Biochemist: What is the target, and where does the binder sit?

Structural biologist: It is a bacterial mannose-1-phosphate guanylyltransferase 1, possibly just one domain. A helical minibinder of 75 residues lies against a site made mostly of loops, with a few strand residues.

Biochemist: The target sequence is: MREPVQRVAKPWGHELLIAHTESYVGKILVIEPGEALSLQLHRVKDETFHVVRGEIELVVEEEGVLVAQPLRPGESYRVPAGTRHRMIAGPEGCELFEVSTPHLEDVVRLEDRYGRS

The starting binder is: MNEAVRRRFEEFEAYVGRPDADPDRARAPAEDFFDEVDRAEERGELSEAEADRLKERMAEIHREAVRELRRRAAQ

A model of the two together, with the target as the first chain:
């Protein structure tokens, strides 16, 4: 069965929704140079990111503390439900493959709105 | 433009106009705009095509604003 690819614009670039079944979701995230996703968590969505092109800085909760680490092409990171995370594209931008449980709208954004200046 | 959507855009403009605006924090009000467009489409106040155009335009505006904010910070 052919599956239509849906492009979804985001402030940081766009997503391509390439698979959505009762069992899983597959997306490609295209993050423009210098862009990042907001700090967020998912209530029930369990997901894995795989870097296809470029590199990212992954800020992710490990043992209750946000830890920054690089991910490069060919590397993956699983983000279980409830784990705070954000991704920051490197200078060339990046493309990530995301596989997840089927919870497209399960996002809780956590950072303080409009900044603390 | 839908009134709620316009208000979110004005909030984005207000943030990026601050002398101390952080390019990394401009994303949050941009996301609020995207969320409001989705809500307006869900309520039938925007067609799918109108919502897509607003999102694409906002993505361009956000990218340009972030570039400008980074340019100011580097000087």
């Amino acid at each position: 069965m052919r599956e239509p690819v849906q492009r979804v614009a985001k402030p940081w670039g766009h997503e391509l929704l390439i698979a959505h079944t009762e069992s899983y979701v597959g997306k490609i995230l295209v993050i423009e140079p210098g862009e990042a996703l907001s700090l967020q968590l998912h209530r029930v969505k369990d997901e894995t990111f795989h870097v296809v092109r470029g590199e990212i800085e992954l800020v992710v909760e490990e043992e209750g503390v946000l830890v920054a680490q690089p991910l490069r092409p060919g590397e993956s990171y699983r983000v279980p439900a409830g784990t705070r995370h954000r991704m920051i594209a490197g200078p060339e931008g990046c493309e990530l493959f995301e596989v997840s449980t089927p919870h497209l709208e399960d996002v809780v954004r956590l950072e303080d709105r409009y900044g603390r200046s | 433009m839908n009134e709620a959507v316009r208000r979110r855009f004005e909030e984005f403009e207000a943030y990026v106009g601050r002398p101390d605006a952080d390019p990394d924090r401009a994303r949050a009000p941009a996301e609020d705009f995207f969320d409001e467009v989705d809500r307006a489409e869900e309520r039938g106040e925007l067609s799918e095509a109108e919502a897509d155009r607003l999102k694409e335009r906002m993505a361009e505006i956000h990218r340009e604003a972030v570039r400008e904010l980074r340019r100011r910070a580097a000087q």

How do they meet?

Structural biologist: Mainly through binder helices 2 and 3. Binder Phe34 covers target Ala9, Lys10 and Pro11, while acidic side chains pair with target arginines, including Arg7 and Arg109. All structures and outcomes here are computational estimates, not measurements. Each round edits the best design so far, the parent.

Biochemist: What do E13L and R63L do?

Structural biologist: They are predicted to stabilize the complex and are kept. On helix 3, Arg63 rests against target Glu32, and leucine also reaches target Glu35. Position 13, on helix 1, has no lasting contact either way. Neither edit can be credited alone.

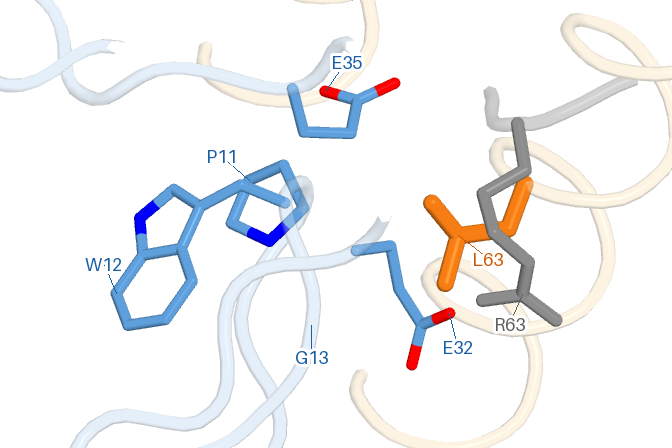
R63L, with the old side chain gray, the new one orange, and target residues including Trp12, Glu32 and Glu35 blue. The close-ups each come from a single predicted structure, whose polar contacts are dashed; some don't hold up in repeat predictions, and the text doesn't count them.

Biochemist: And A26K, E31A and D35I, on helix 2?

Structural biologist: They are predicted to be severely damaging, and the binder cannot be placed reliably. In the parent, Ala26 has no regular partner, but Glu31 bonds to target Ser38 and Arg116, and Asp35 pairs with target Arg109. Removing both acids probably costs most.

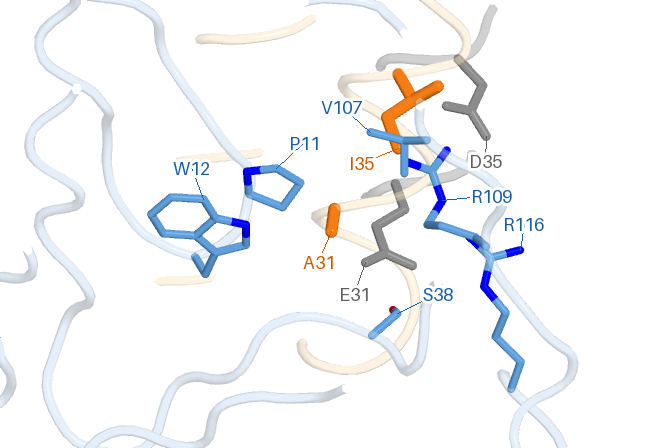
E31A and D35I overlaid on the parent's pose, near target Ser38, Arg109 and Arg116.

Biochemist: What about P29L?

Structural biologist: It is superior by the score and joins the parent. Neither side chain holds the target, but binder Asp24, Asp32 and Arg70 gain contacts. Proline lacks the backbone NH that helices use for hydrogen bonding, so replacing it may steady helix 2.

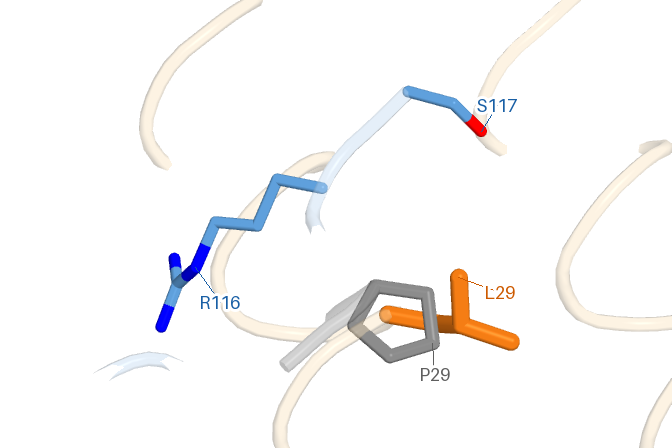
P29L with target Arg116 and Ser117.

Biochemist: How does D35S fare?

Structural biologist: It is predicted to destabilize the complex and is dropped. The salt bridge to target Arg109 becomes a glancing touch, and binder Glu31 and Asp32 lose their bridges to target Arg116. Charge seems to matter here.

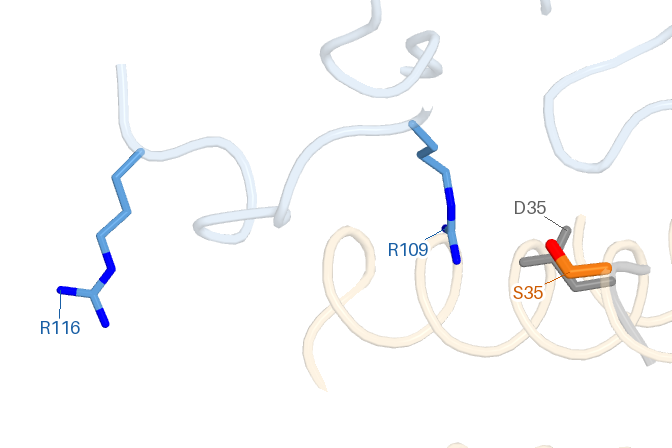
D35S with target Arg109 and Arg116.

Biochemist: And A28I?

Structural biologist: It is inferior by the score, so the parent stands. On helix 2, alanine grazes target Arg116, whereas isoleucine brushes target Glu111 and Asp112. Binder Arg27 trades its bonds to target Glu35 and Ala36 for one to target Ser38, suggesting that the bulk disturbs its neighbor.

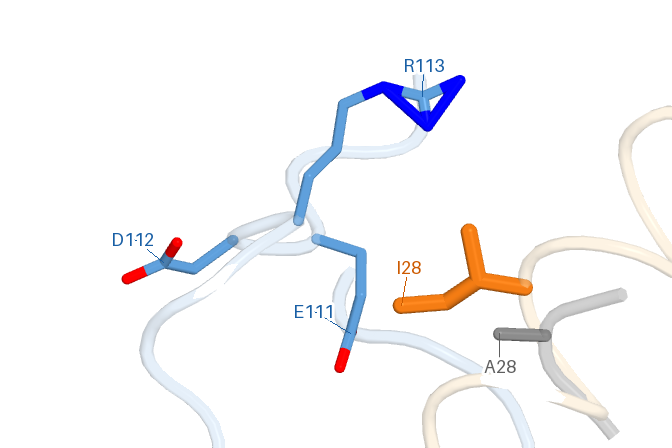
A28I with target Glu111, Asp112 and Arg113.

Biochemist: What if A28I comes with L69M?

Structural biologist: The pair is far inferior to the parent by the score. Ile28 again only skims the target, and binder Arg27 loses the same bonds. Position 69, on helix 3, engages nothing consistently, so the contacts leave the larger drop unexplained.

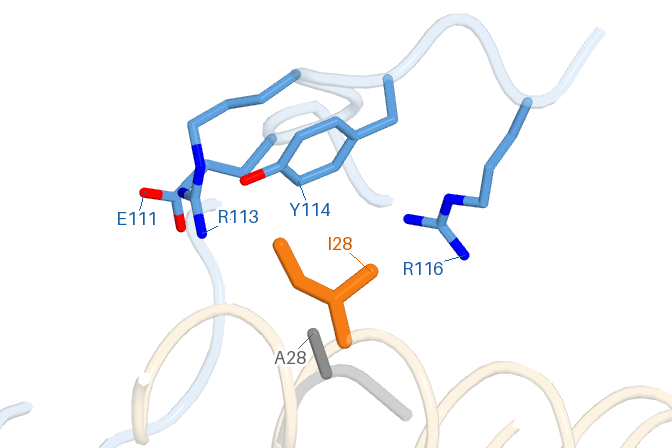
A28I with target Glu111, Arg113, Tyr114 and Arg116.

Biochemist: What happens with R8T, E11S and D32Y?

Structural biologist: They are predicted to destabilize the complex greatly and are discarded. Neither helix 1 position has a steady contact, before or after. Asp32 forms a salt bridge with target Arg116, which tyrosine scarcely reaches, and binder Glu31 loses its bridge too. Those losses may contribute.

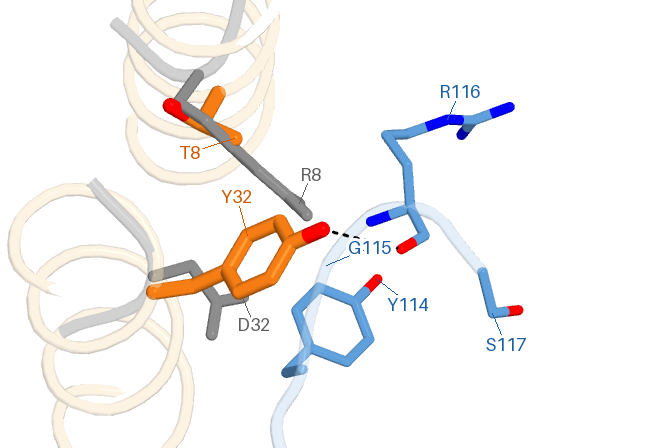
D32Y and R8T with target Tyr114, Gly115 and Arg116.

Biochemist: And E11L with R27N?

Structural biologist: That pair is predicted to be very damaging, so the parent stays. Position 11 still has no partner. Asn27 keeps arginine's hydrogen bond to the backbone of target Ala36, but loses the packing there and the bridge to target Glu35, possibly part of the cost.

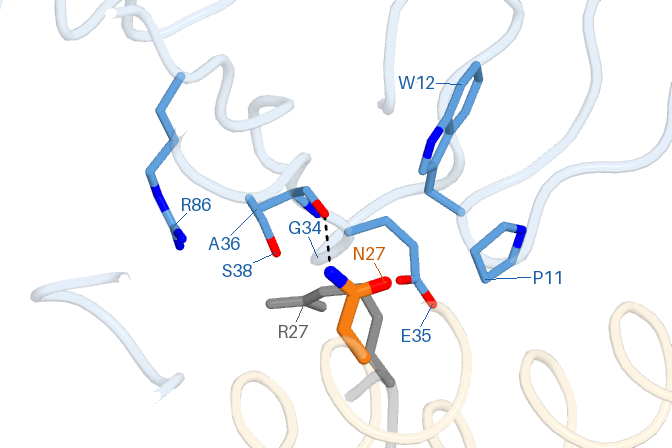
R27N with target Glu35, Ala36 and Arg86.

Biochemist: What of E31D, F34M and E56R?

Structural biologist: Together they are predicted to be advantageous and are carried forward. The binder shifts, and the shorter Asp31 pairs with target Arg109 instead of target Arg116. Met34 covers the same patch as phenylalanine. On helix 3, Arg56 replaces a salt bridge to target Arg7 with packing between like charges. That looks unfavorable, and a group can improve without every edit helping.

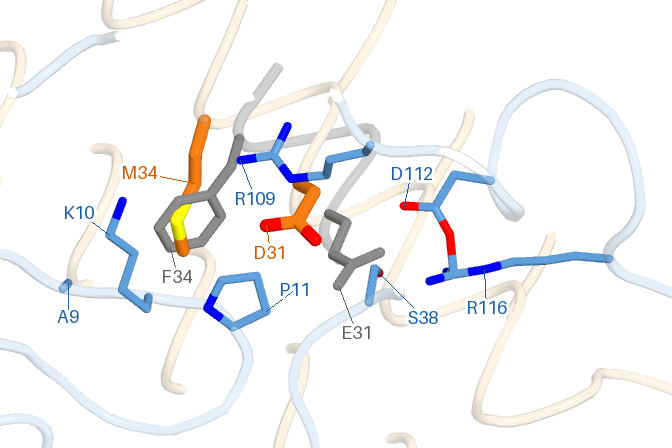
E31D and F34M with target Ala9, Lys10, Pro11, Arg109 and Arg116.

Biochemist: How about A28R and D35E?

Structural biologist: They are far inferior by the score and are rejected, with no dependable placement. The parent's Ala28 now sits against target Asp112, and its Asp35 pairs with target Arg109. Longer side chains may not fit, however suitable their charges.

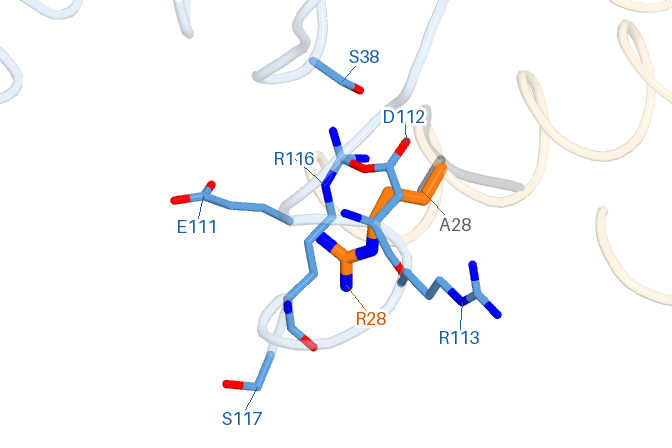
A28R overlaid on the parent's pose, near target Glu111, Asp112 and Arg113.

Biochemist: And M34F, R56E and E60R?

Structural biologist: They are predicted to destabilize the complex sharply and are not kept. Glu56 regains its bridge to target Arg7, Phe34 keeps methionine's partners, and position 60 has none. Binder Arg27, Ala28 and Asp31 each lose a contact, so helix 2 may be seated less well.

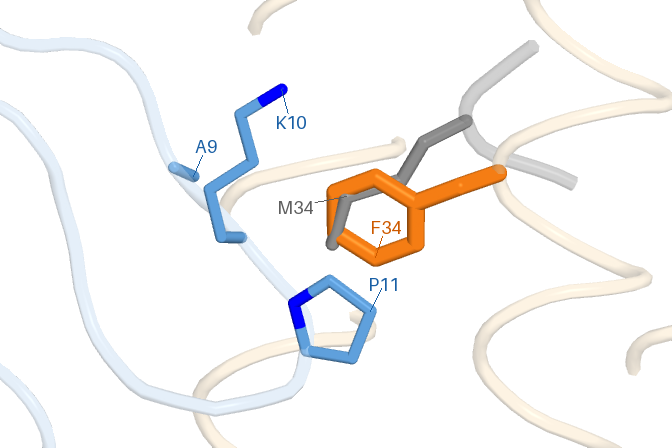
M34F with target Ala9, Lys10 and Pro11.

Biochemist: What about R56E with V66A?

Structural biologist: This is superior by the score and becomes the parent. Glu56 turns repulsion from target Arg7 into a salt bridge, while Ala66, like valine, just grazes target Glu35. Binder Arg70 regains its hold on target Gly34. The charge pair plausibly helps, though it was not enough in the previous round.

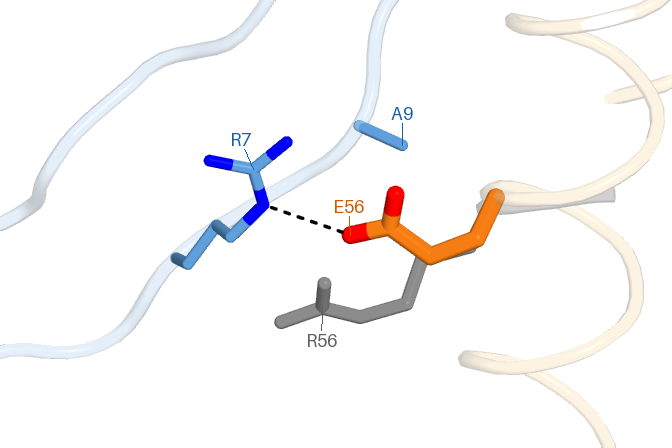
R56E with target Arg7 and Ala9.

Biochemist: And K55M, on helix 3?

Structural biologist: It is predicted to be damaging, so lysine stays. Lysine lightly touches target Val8 and Ala9, and methionine only the latter. Farther away, binder Asp24 loses its bridge to target Arg86 and binder Arg27 changes partners, so the effect may be indirect.

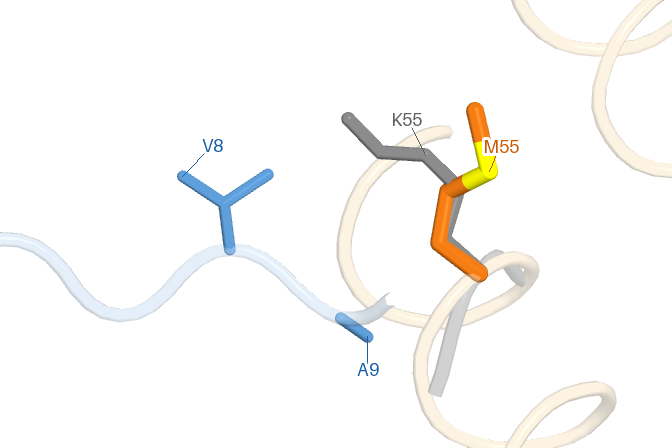
K55M with target Val8 and Ala9.

Biochemist: What does R27L do?

Structural biologist: It is predicted to be tolerated, about level with the parent, which is retained. Leucine gives up hydrogen bonds to target Ala36 and Ser38 but lies against target Pro11 and Leu37, and removes a like charge near target Arg86. These effects may balance.

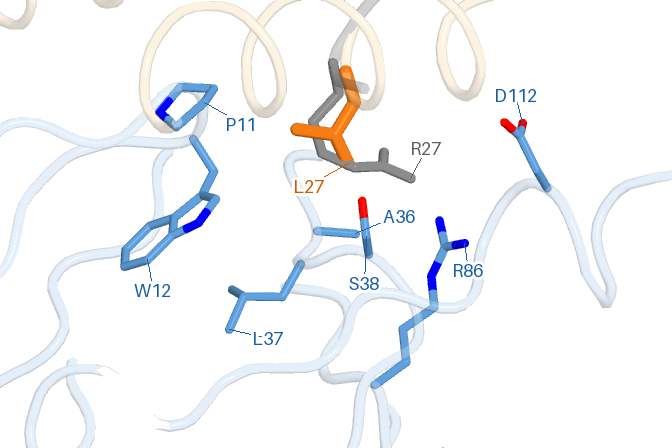
R27L with target Pro11, Ala36, Leu37, Ser38 and Arg86.

Biochemist: And R70M?

Structural biologist: It is predicted to be highly damaging and is dropped, as no trustworthy arrangement emerges. On helix 3, Arg70 hydrogen-bonds to the backbone of target Gly34 and pairs with target Glu35. Methionine can do neither, which suggests that arginine is an anchor.

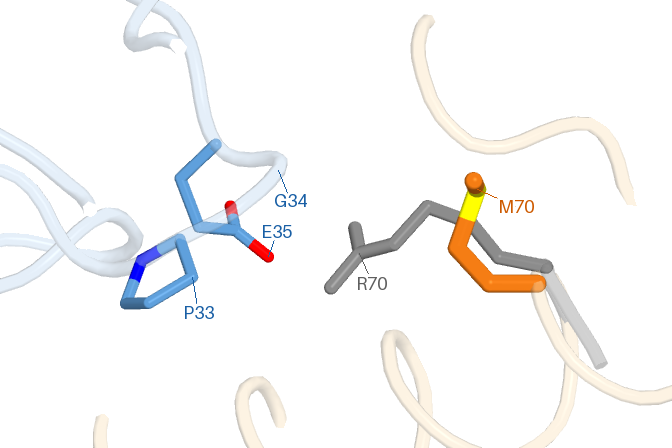
R70M overlaid on the parent's pose, near target Pro33, Gly34 and Glu35.

Biochemist: What about E56K, A59D and H62Y?

Structural biologist: They are far inferior by the score, with no convincing placement. In the parent, Glu56 pairs with target Arg7, Ala59 skims target residues 9 to 11, and His62 bonds to the backbone of target Pro11. Crowding or lost bonds could be responsible, but the edits cannot be separated.

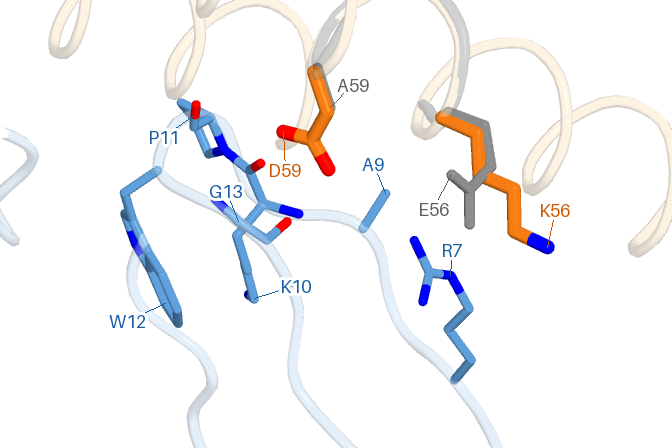
E56K and A59D overlaid on the parent's pose, near target Arg7, Ala9, Lys10 and Pro11.

Biochemist: Which design is best overall?

Structural biologist: The one from the round pairing R56E with V66A, far superior to the start by the score, with a confidently predicted interface. Its net edits are E13L, P29L, E31D, F34M, R63L and V66A.

Its sequence is: MNEAVRRRFEEFLAYVGRPDADPDRARALADDFMDEVDRAEERGELSEAEADRLKERMAEIHLEAARELRRRAAQ

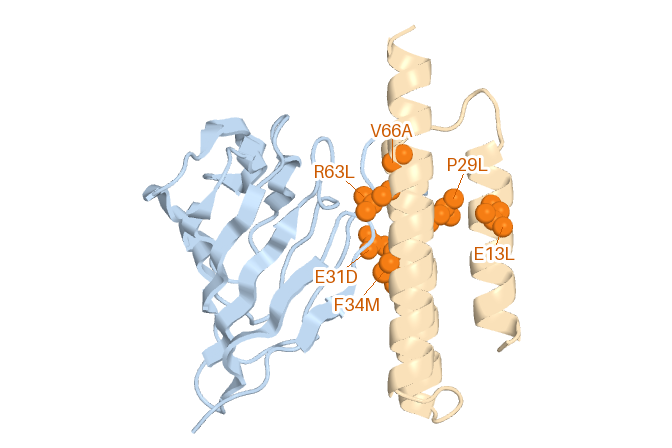
The final complex, with the target pale blue, the binder pale orange, and side chains that differ from the start as orange spheres.

Biochemist: So what does this target want?

Structural biologist: On helix 2, the predictions favor aspartates at 31 and 35 facing target Arg109, a nonpolar residue such as Met34 over target Ala9 to Pro11, and leucine over proline at 29. Position 27 accepts arginine or leucine.

On helix 3, they favor Arg70 at target Gly34 and Glu35, and lysine over methionine at 55. The best design also has Glu56 facing target Arg7, His62 on target Pro11 and Leu63 against target Trp12, though none is tested alone. The predictions argue against adding bulk at binder position 28 or removing the charge at 35 or 70.